# Substitutions in a minibinder against a (2Fe-2S)-binding protein

A histidine on a short helix marked this site on a (2Fe-2S)-binding protein from a Cloacimonadota bacterium. Around it lay aliphatic side chains, a lysine-bearing strand and an acidic, glycine-rich loop. The structures and binding effects described here were all computed, and however plausible, none was measured.

Target sequence, possibly one domain of the protein: MKISFILNGKKIELDVDPMRRLIDVLRDDLGRTEVKEGCGEGECGACTILLNGKPVTSCILNAIHADGAEIITSVHIAQTTIGKIIVDSFDENNAVQCGFCFPGFLVTSYHYLTQIGEANPSKIKKALSGNICRCTGYKKIIDSVMSACKKKQ

Starting binder, 65 residues: HIIPKLKIIRKILLGDPNRKEVKRIAKFLKKYKHDRRVRERINYIDYEVIMKYPQYKEDIIEIYV

Predicted complex (target, then binder):
């Protein structure tokens, strides 16, 4: 099946099985290895991307869901003004230990800052509930997003 | 016992649904997105719905948001 979408601002066309996992399309077919696979079940959030501005775990979607969509990964977000603020805040709070889970947290945090942006621990914790990091304590991650919210102002 | 319900859901979604019905069903199916066995069946259903009713694609994607 021919699908077309915008990936990190670039038009992509592929002939692919519409039932192929979206993470496999992104990683293996298009070289987006910043999209990490942890659990493969949508529970850990390591594979989080933006699909039409909404955070989704790409390991539970299929190629057909990308057709006609805009997809943004952590690498593109890191180049944005808000993304740079988030990266700096995580670094300052020592919230990045192994880097495996951070791409997913960057995507989810970017969504929170652009849609809500309030420096509120309860709202941040709720927004990040789909992302798990076994290397870093959630307190450091929540503090990093709090700091990013304050810097964005 | 979600599997028998999936057969009924599939019949509803392929049998000329309206947008409200699609949204309600997507919200219900969202509860099962982490159950691999159920999710794999949901994936086949949503593919059939997208192919027959492309106008509901964004409503179906809400299962995974």
């Amino acid at each position: 099946m021919k699908i077309s979408f915008i990936l990190n601002g670039k038009k992509i066309e592929l002939d692919v099985d519409p039932m192929r996992r979206l993470i496999d399309v992104l990683r293996d077919d298009l070289g987006r290895t910043e999209v990490k696979e942890g659990c493969g079940e949508g529970e850990c959030g390591a594979c989080t991307i933006l699909l039409n501005g909404k955070p989704v775990t790409s390991c539970i979607l299929n190629a057909i869901h990308a057709d006609g969509a805009e997809i943004i990964t952590s690498v593109h977000i890191a180049q944005t003004t808000i993304g740079k603020i988030i990266v700096d805040s995580f670094d300052e709070n020592n919230a990045v230990q192994c880097g495996f889970c951070f791409p997913g947290f960057l995507v989810t945090s970017y969504h929170y800052l652009t849609q809500i942006g309030e420096a509120n621990p309860s709202k941040i914790k709720k927004a990040l509930s789909g992302n798990i990091c076994r290397c870093t304590g959630y307190k450091k991650i929540i503090d990093s997003v709090m700091s990013a919210c304050k810097k964005k102002q | 016992h979600i599997i028998p319900k999936l057969k009924i859901i599939r019949k509803i979604l392929l049998g000329d649904p309206n947008r409200k019905e699609v949204k309600r069903i997507a919200k219900f199916l969202k509860k099962y997105k982490h159950d691999r066995r159920v999710r794999e069946r949901i994936n086949y259903i949503d593919y059939e719905v997208i192919m027959k009713y492309p106008q509901y694609k964004e409503d179906i994607i809400e299962i995974y948001v």

The binder met the site through its third and fourth helices and adjoining loops. Each candidate carried one or more substitutions in the binder and was compared with the working design, the best found up to that point.

## D46E

Binder Asp46, in helix 3, hydrogen-bonded to that histidine, target His65. Lengthening it to glutamate was predicted to improve binding, and D46E entered the working design. Glu46 kept the bond and binder Asn43 gained one to target Asn62, while binder Arg36 and Arg39 lost contact with target Glu41. This mixed exchange did not clearly explain the gain.

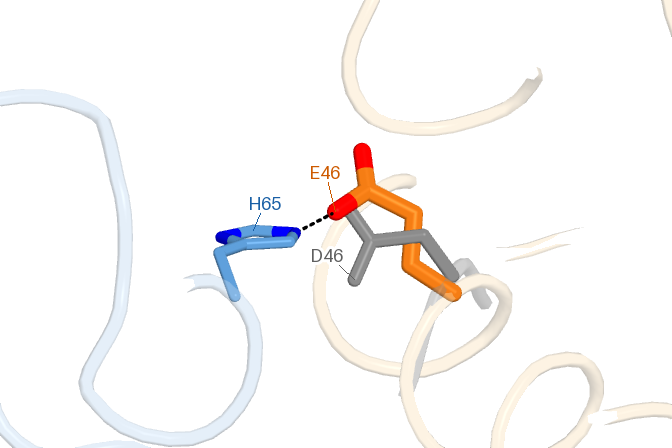
D46E beside target His65, with the old side chain gray, the new one orange and target residues blue. Each close-up shows one of several predicted models, with close polar atoms joined by dashes; the text counts only contacts that most of the models share.

## K57R, Y64L and V65L

In helix 4, Lys57 hydrogen-bonded to the backbone of target Asp67, and Tyr64 lay against target Ile60, Leu61 and His65. The binder's terminal Val65 touched target Lys54. Replacing all three was predicted to impair binding severely, and no reliable complex emerged. Losing the broad tyrosine ring was a plausible cause, though its effect was not isolated.

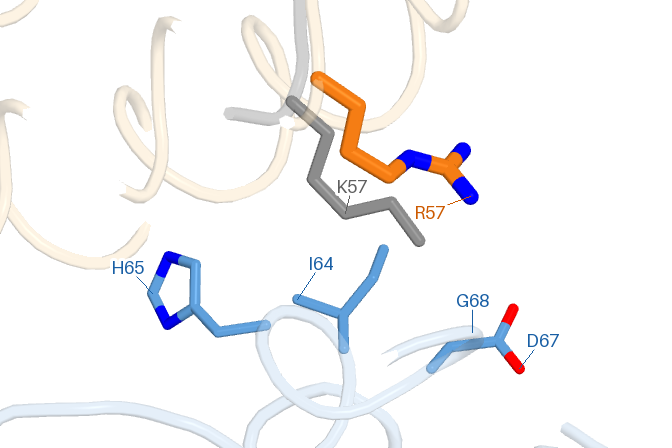
K57R, overlaid on the earlier pose, near target Ile64, His65, Asp67 and Gly68.

## K7E

Binder Lys7, in helix 1, had no lasting contact with the target. Reversing its charge was predicted to impair binding. Glu7 also stayed clear of the target, so the contacts offered no explanation; an effect on the binder's fold or overall charge was possible.

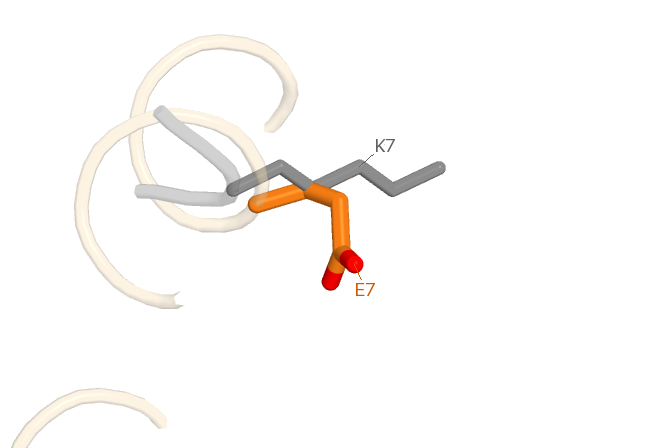
K7E, with no target residue close enough to be drawn.

## R39L, K57F and V65M

This candidate put hydrophobic replacements at Arg39, which rested on target Ile60 from helix 3, at Lys57, bonded to the target's Asp67 backbone, and at Val65, beside target Lys54. A large impairment of binding was predicted, with no dependable pose. Phenylalanine could not donate the lysine's hydrogen bond, but any of the three might have been responsible.

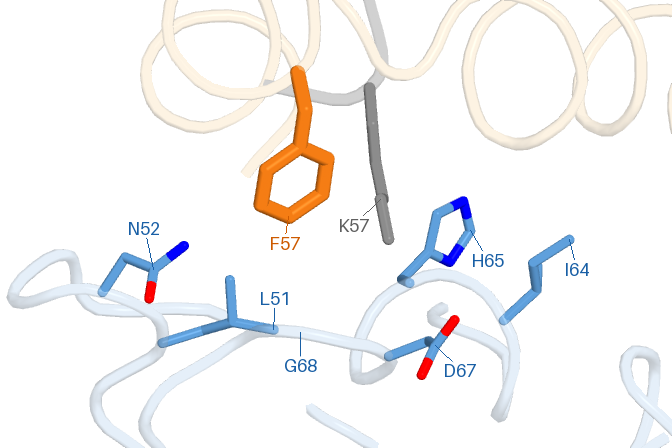
K57F, overlaid on the earlier pose, among target residues including Asn52, His65 and Asp67.

## R39K, N43E and E62P

Binder Arg39 touched target Ile60, Asn43 in helix 3 hydrogen-bonded to target Asn62, and Glu62 in helix 4 formed a salt bridge with target Lys54. Together, the substitutions were predicted to impair binding greatly, leaving the binder's placement uncertain. Proline removed a charge and may have distorted the helix, although the other changes could also have contributed.

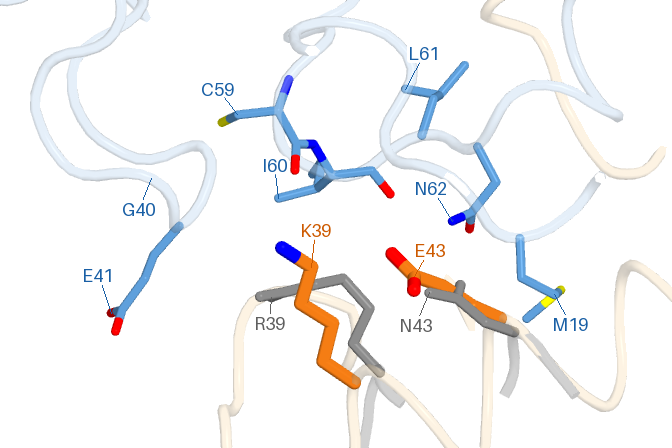
N43E and R39K, overlaid on the earlier pose, near target Glu41, Ile60 and Asn62.

## E58K

From helix 4, binder Glu58 hydrogen-bonded to target Asn52. Lysine here was predicted to impair binding sharply, and the complex could not be modelled with confidence. The substitution exchanged a hydrogen-bond acceptor for a donor and probably brought an unfavorable positive charge toward target Lys54.

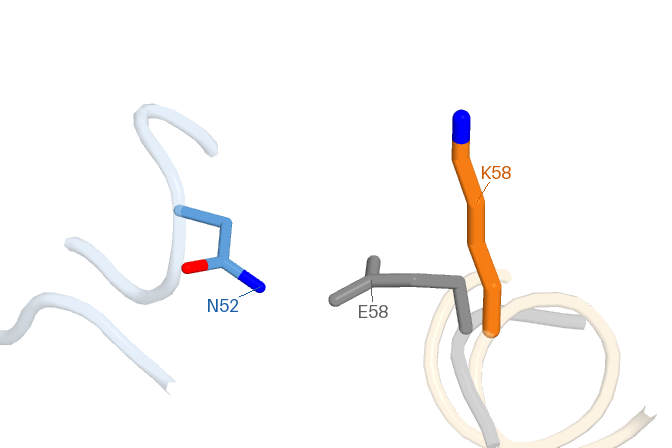
E58K beside target Asn52.

## E46K

Another charge reversal fell on binder Glu46, the hydrogen-bond partner of target His65. The prediction was for greatly impaired binding, without a trustworthy pose. Lysine's ammonium group cannot accept a hydrogen bond, which may have left the histidine without a suitable partner.

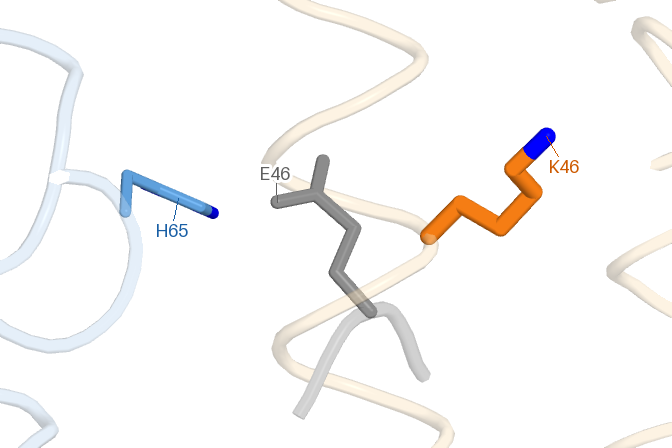
E46K next to target His65.

## R39I

Binder Arg39, lying against target Ile60, was changed to isoleucine alone. This was predicted to impair binding severely, and no convincing arrangement of the chains was found. A short, branched hydrocarbon presumably could not replace arginine's reach and charge so near target Glu41.

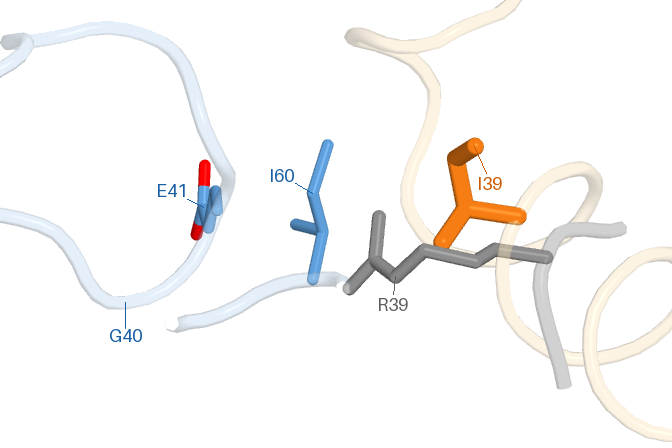
R39I near target Gly40, Glu41 and Ile60.

## E46T

Threonine replaced binder Glu46, which hydrogen-bonded to target His65. The candidate was predicted to improve binding greatly and became the working design. Thr46 preserved the bond, binder Arg36 returned to target Glu41, and binder Asn43 gained a hydrogen bond to the target's Ile60 backbone. A compact hydroxyl-bearing side chain may have satisfied the histidine while letting helix 3 sit more snugly.

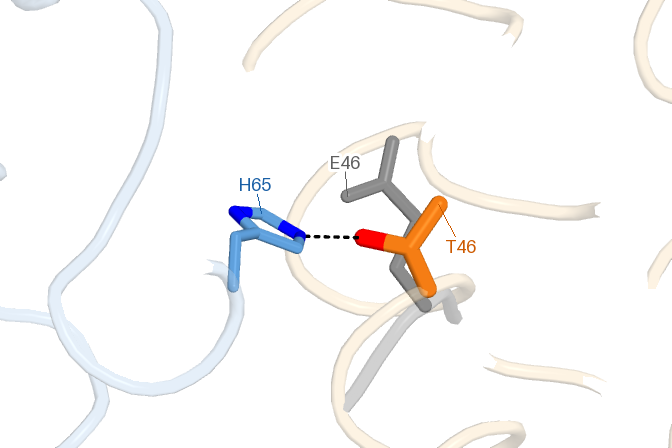
E46T beside target His65.

## Y44R

Binder Tyr44, in helix 3, covered target Met19. Arginine in its place was predicted to impair binding. Arg44 still reached the methionine, but binder Ile50 lost contact with target Ile64. An aromatic face probably suited this nonpolar patch better than a flexible, charged chain.

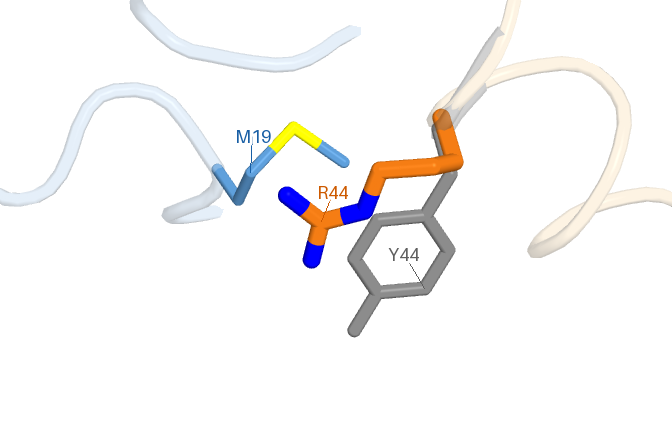
Y44R against target Met19.

## M51L

Farther along helix 3, binder Met51 touched target Met1. Leucine was predicted to leave binding essentially unchanged, and the working design kept methionine. Leu51 only grazed target Met1 and Ile64, suggesting that close packing here mattered little.

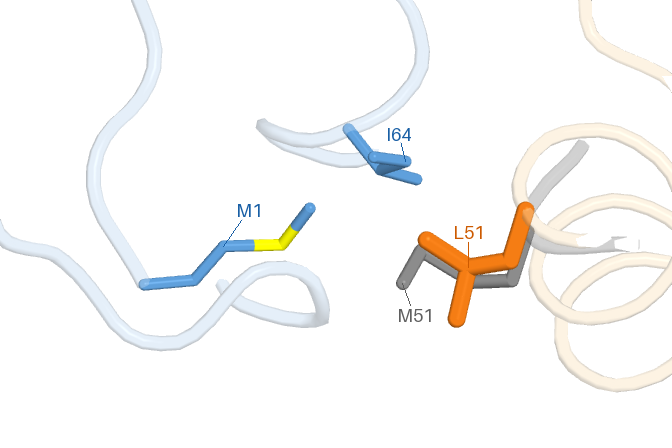
M51L near target Met1 and Ile64.

## I50L, M51L and K57H

Binder Ile50 in helix 3 rested on target Ile64, and Met51 on target Met1. Lys57 now made both a backbone hydrogen bond and a salt bridge with target Asp67. The combined substitutions were predicted to improve binding, and all three were carried forward.

Leu50 touched target His65 as well as Ile64, Leu51 lay against Met1, and His57 bonded to the His65 backbone. Binder Arg39 regained its salt bridge to target Glu41, while binder Glu58 traded its bond to target Asn52 for a salt bridge with Lys54. A closer fit around the histidine may have helped. M51L alone had been neutral, but the contributions within this combination remained unresolved.

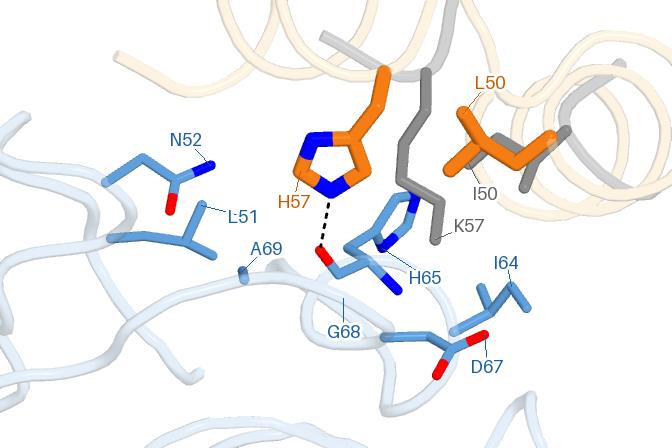
K57H and I50L among target residues including Ile64, His65 and Asp67.

## H34Y

Binder His34, in the loop before helix 3, hydrogen-bonded to the backbone of target Glu41 and Gly42 and lay against Gly42 and Glu43. With tyrosine, predicted binding was about the same, so histidine stayed. Tyr34 lost the hydrogen bonds but kept the packing, suggesting that a ring against this loop could suffice.

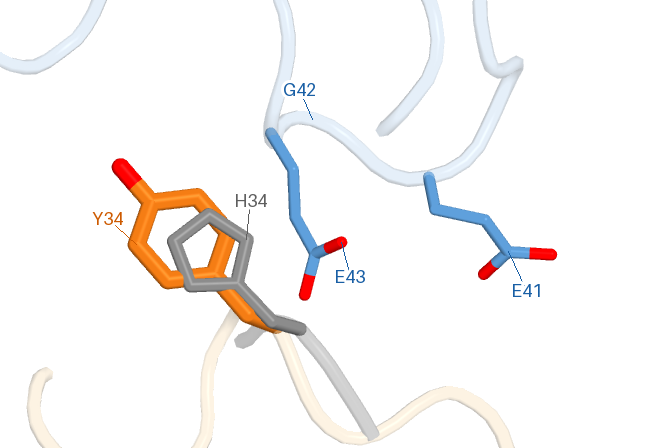
H34Y beside target Glu41, Gly42 and Glu43.

## K33L

In the same binder loop, Lys33 leaned on target Ile60. Substituting leucine was predicted to impair binding. Leu33 scarcely reached the isoleucine, and although binder Arg39 added packing on target Glu41, His34 lost its backbone bonds and its contact with target Gly42. The longer lysine may have helped position the whole loop.

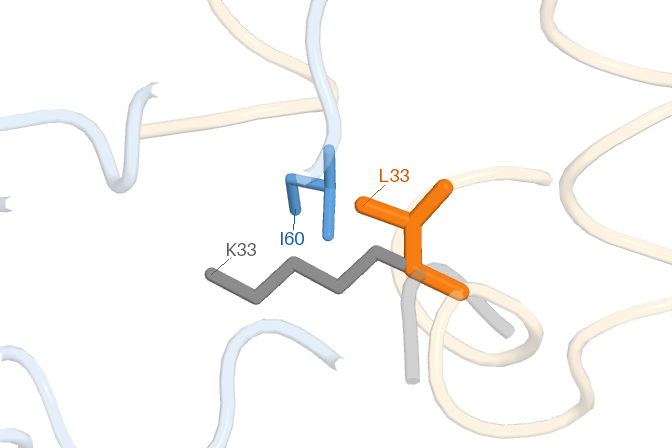
K33L near target Ile60.

## T46S

Serine removed a methyl group from binder Thr46, the partner of target His65. Binding was predicted to be impaired. Ser46 retained the hydrogen bond, but the salt bridge from binder Glu58 to target Lys54 disappeared. Threonine's methyl group may therefore have steadied the local geometry in a way that a hydroxyl alone could not.

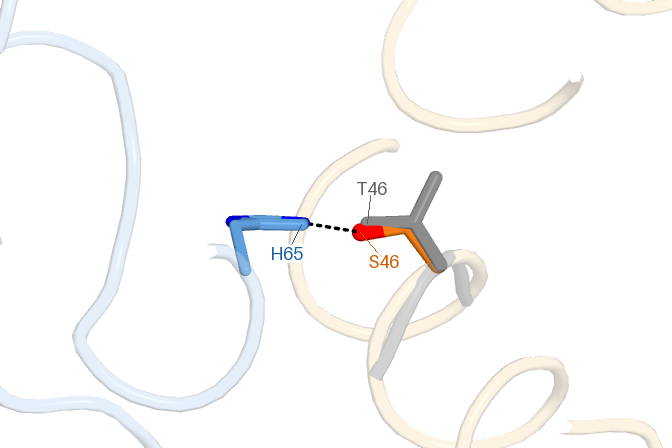
T46S beside target His65.

## H34Y, E62D and V65F

Binder His34 engaged the target's Glu41–Glu43 loop, while Glu62 and Val65 both touched target Lys54, the glutamate also through a salt bridge. Changing the three together was predicted to impair binding. Tyr34 again packed without hydrogen bonds, Asp62 kept the salt bridge but lost its packing, and Phe65 spread onto target Pro55 and His111. Since H34Y alone had been neutral, the cost more likely arose from one or both changes beside Lys54.

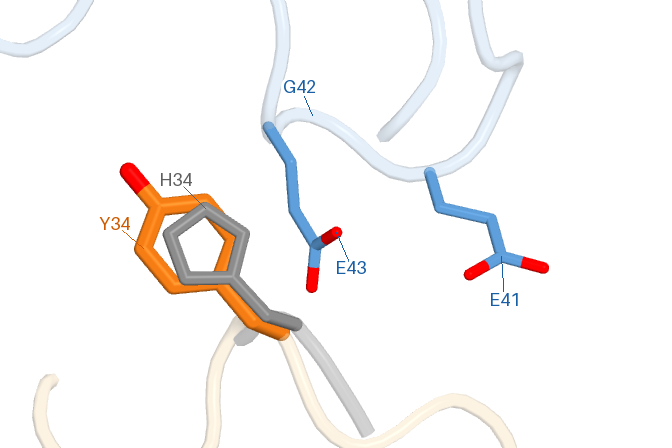
H34Y near target Glu41, Gly42 and Glu43.

## Y44M, T46I and E62D

These substitutions replaced binder Tyr44 on target Met19, Thr46 at target His65 and Glu62 against target Lys54. They were predicted to impair binding drastically, and no credible pose resulted. Isoleucine kept threonine's branching but could not hydrogen-bond to the histidine, a likely liability that could not be separated from the other changes.

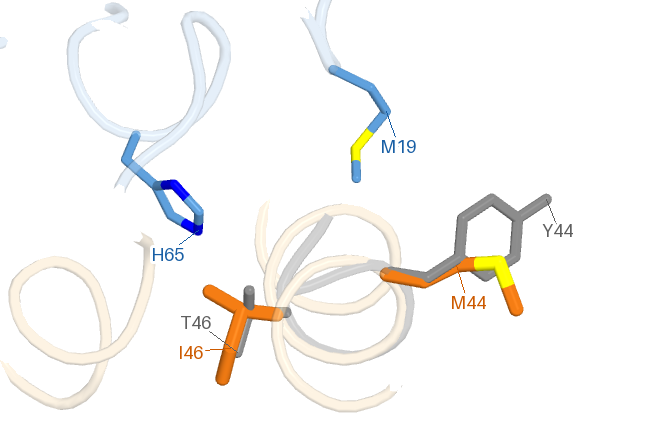
Y44M and T46I, overlaid on the earlier pose, near target Met19 and His65.

## R36W

Binder Arg36, early in helix 3, lay against target Glu41. Tryptophan was predicted to impair binding. Trp36 made no persistent target contact, and Glu41 also lost its backbone bond from binder His34 and its salt bridge with binder Arg39. The bulky, neutral ring apparently unsettled the network around this acidic residue.

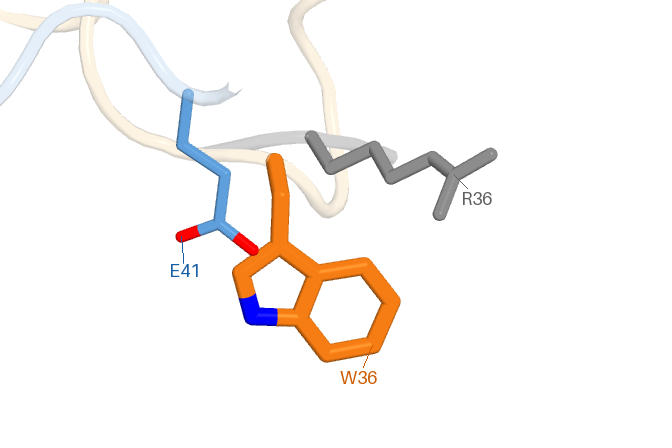
R36W near target Glu41.

## H34N

Asparagine replaced binder His34, which bonded to and packed against the target's Glu41–Glu43 loop. This substitution was predicted to impair binding. Asn34 touched only Gly42. Binder Arg39 exchanged its salt bridge with target Glu41 for a backbone hydrogen bond, and binder Glu58 lost its bridge to target Lys54. Given that tyrosine was tolerated, the missing ring surface seemed a likelier cause than histidine's lost hydrogen bonds.

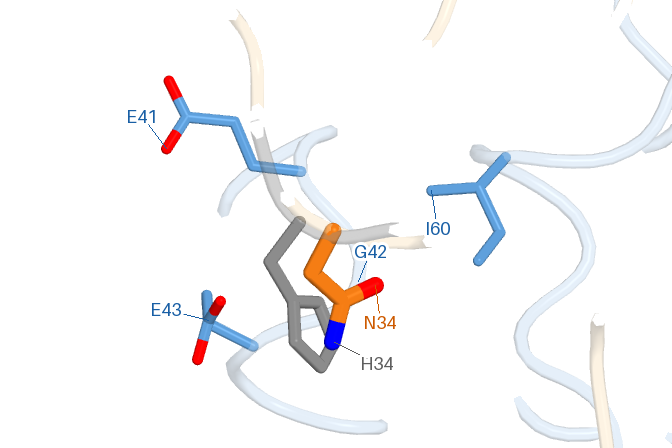
H34N near target Glu41, Gly42, Glu43 and Ile60.

## The final design

The best design carried D46T, I50L, M51L and K57H. Its interface was modelled with confidence, and it was predicted to bind far better than the starting binder.

Final sequence: HIIPKLKIIRKILLGDPNRKEVKRIAKFLKKYKHDRRVRERINYITYEVLLKYPQYHEDIIEIYV

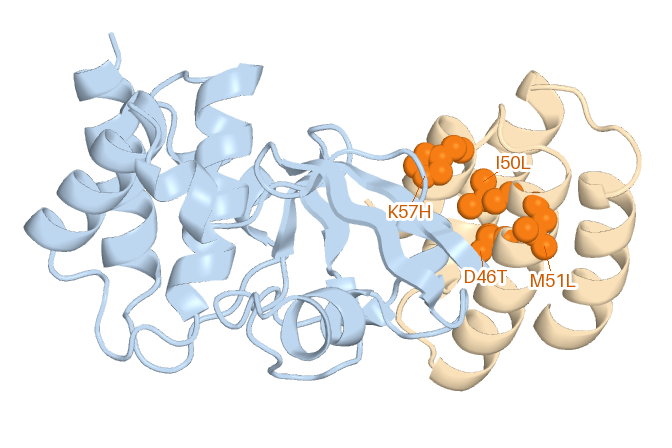
The final complex, with the target pale blue, the binder pale orange and side chains that differ from the start as orange spheres.

## What this target wants from a binder

The predictions favored a compact hydrogen-bond partner for target His65, with threonine the best residue tried at binder position 46. Binder Leu50, Ile61 and Tyr64 packed around that histidine, and His57 bonded to its backbone. Aromatic Tyr44 and Tyr47 covered target Met19, while binder position 51 tolerated either methionine or leucine. Tyr47 and Ile61 were never varied, so their importance was inferred from contacts alone.

On either side, the predictions favored complementary charges: binder Arg36 and Arg39 toward target Glu41, and binder Glu58 and Glu62 toward target Lys54. The binder loop did best with lysine at 33 and a ring, histidine or tyrosine, at 34, while Asn43 supplied hydrogen bonds to target Asn62 and the Ile60 backbone.

The computed outcomes argued against lysine at binder positions 46 and 58, arginine at 44, glutamate at 7, and the hydrophobic replacements tried at 33, 36 and 39. They also disfavored trimming Thr46 to serine or His34 to asparagine.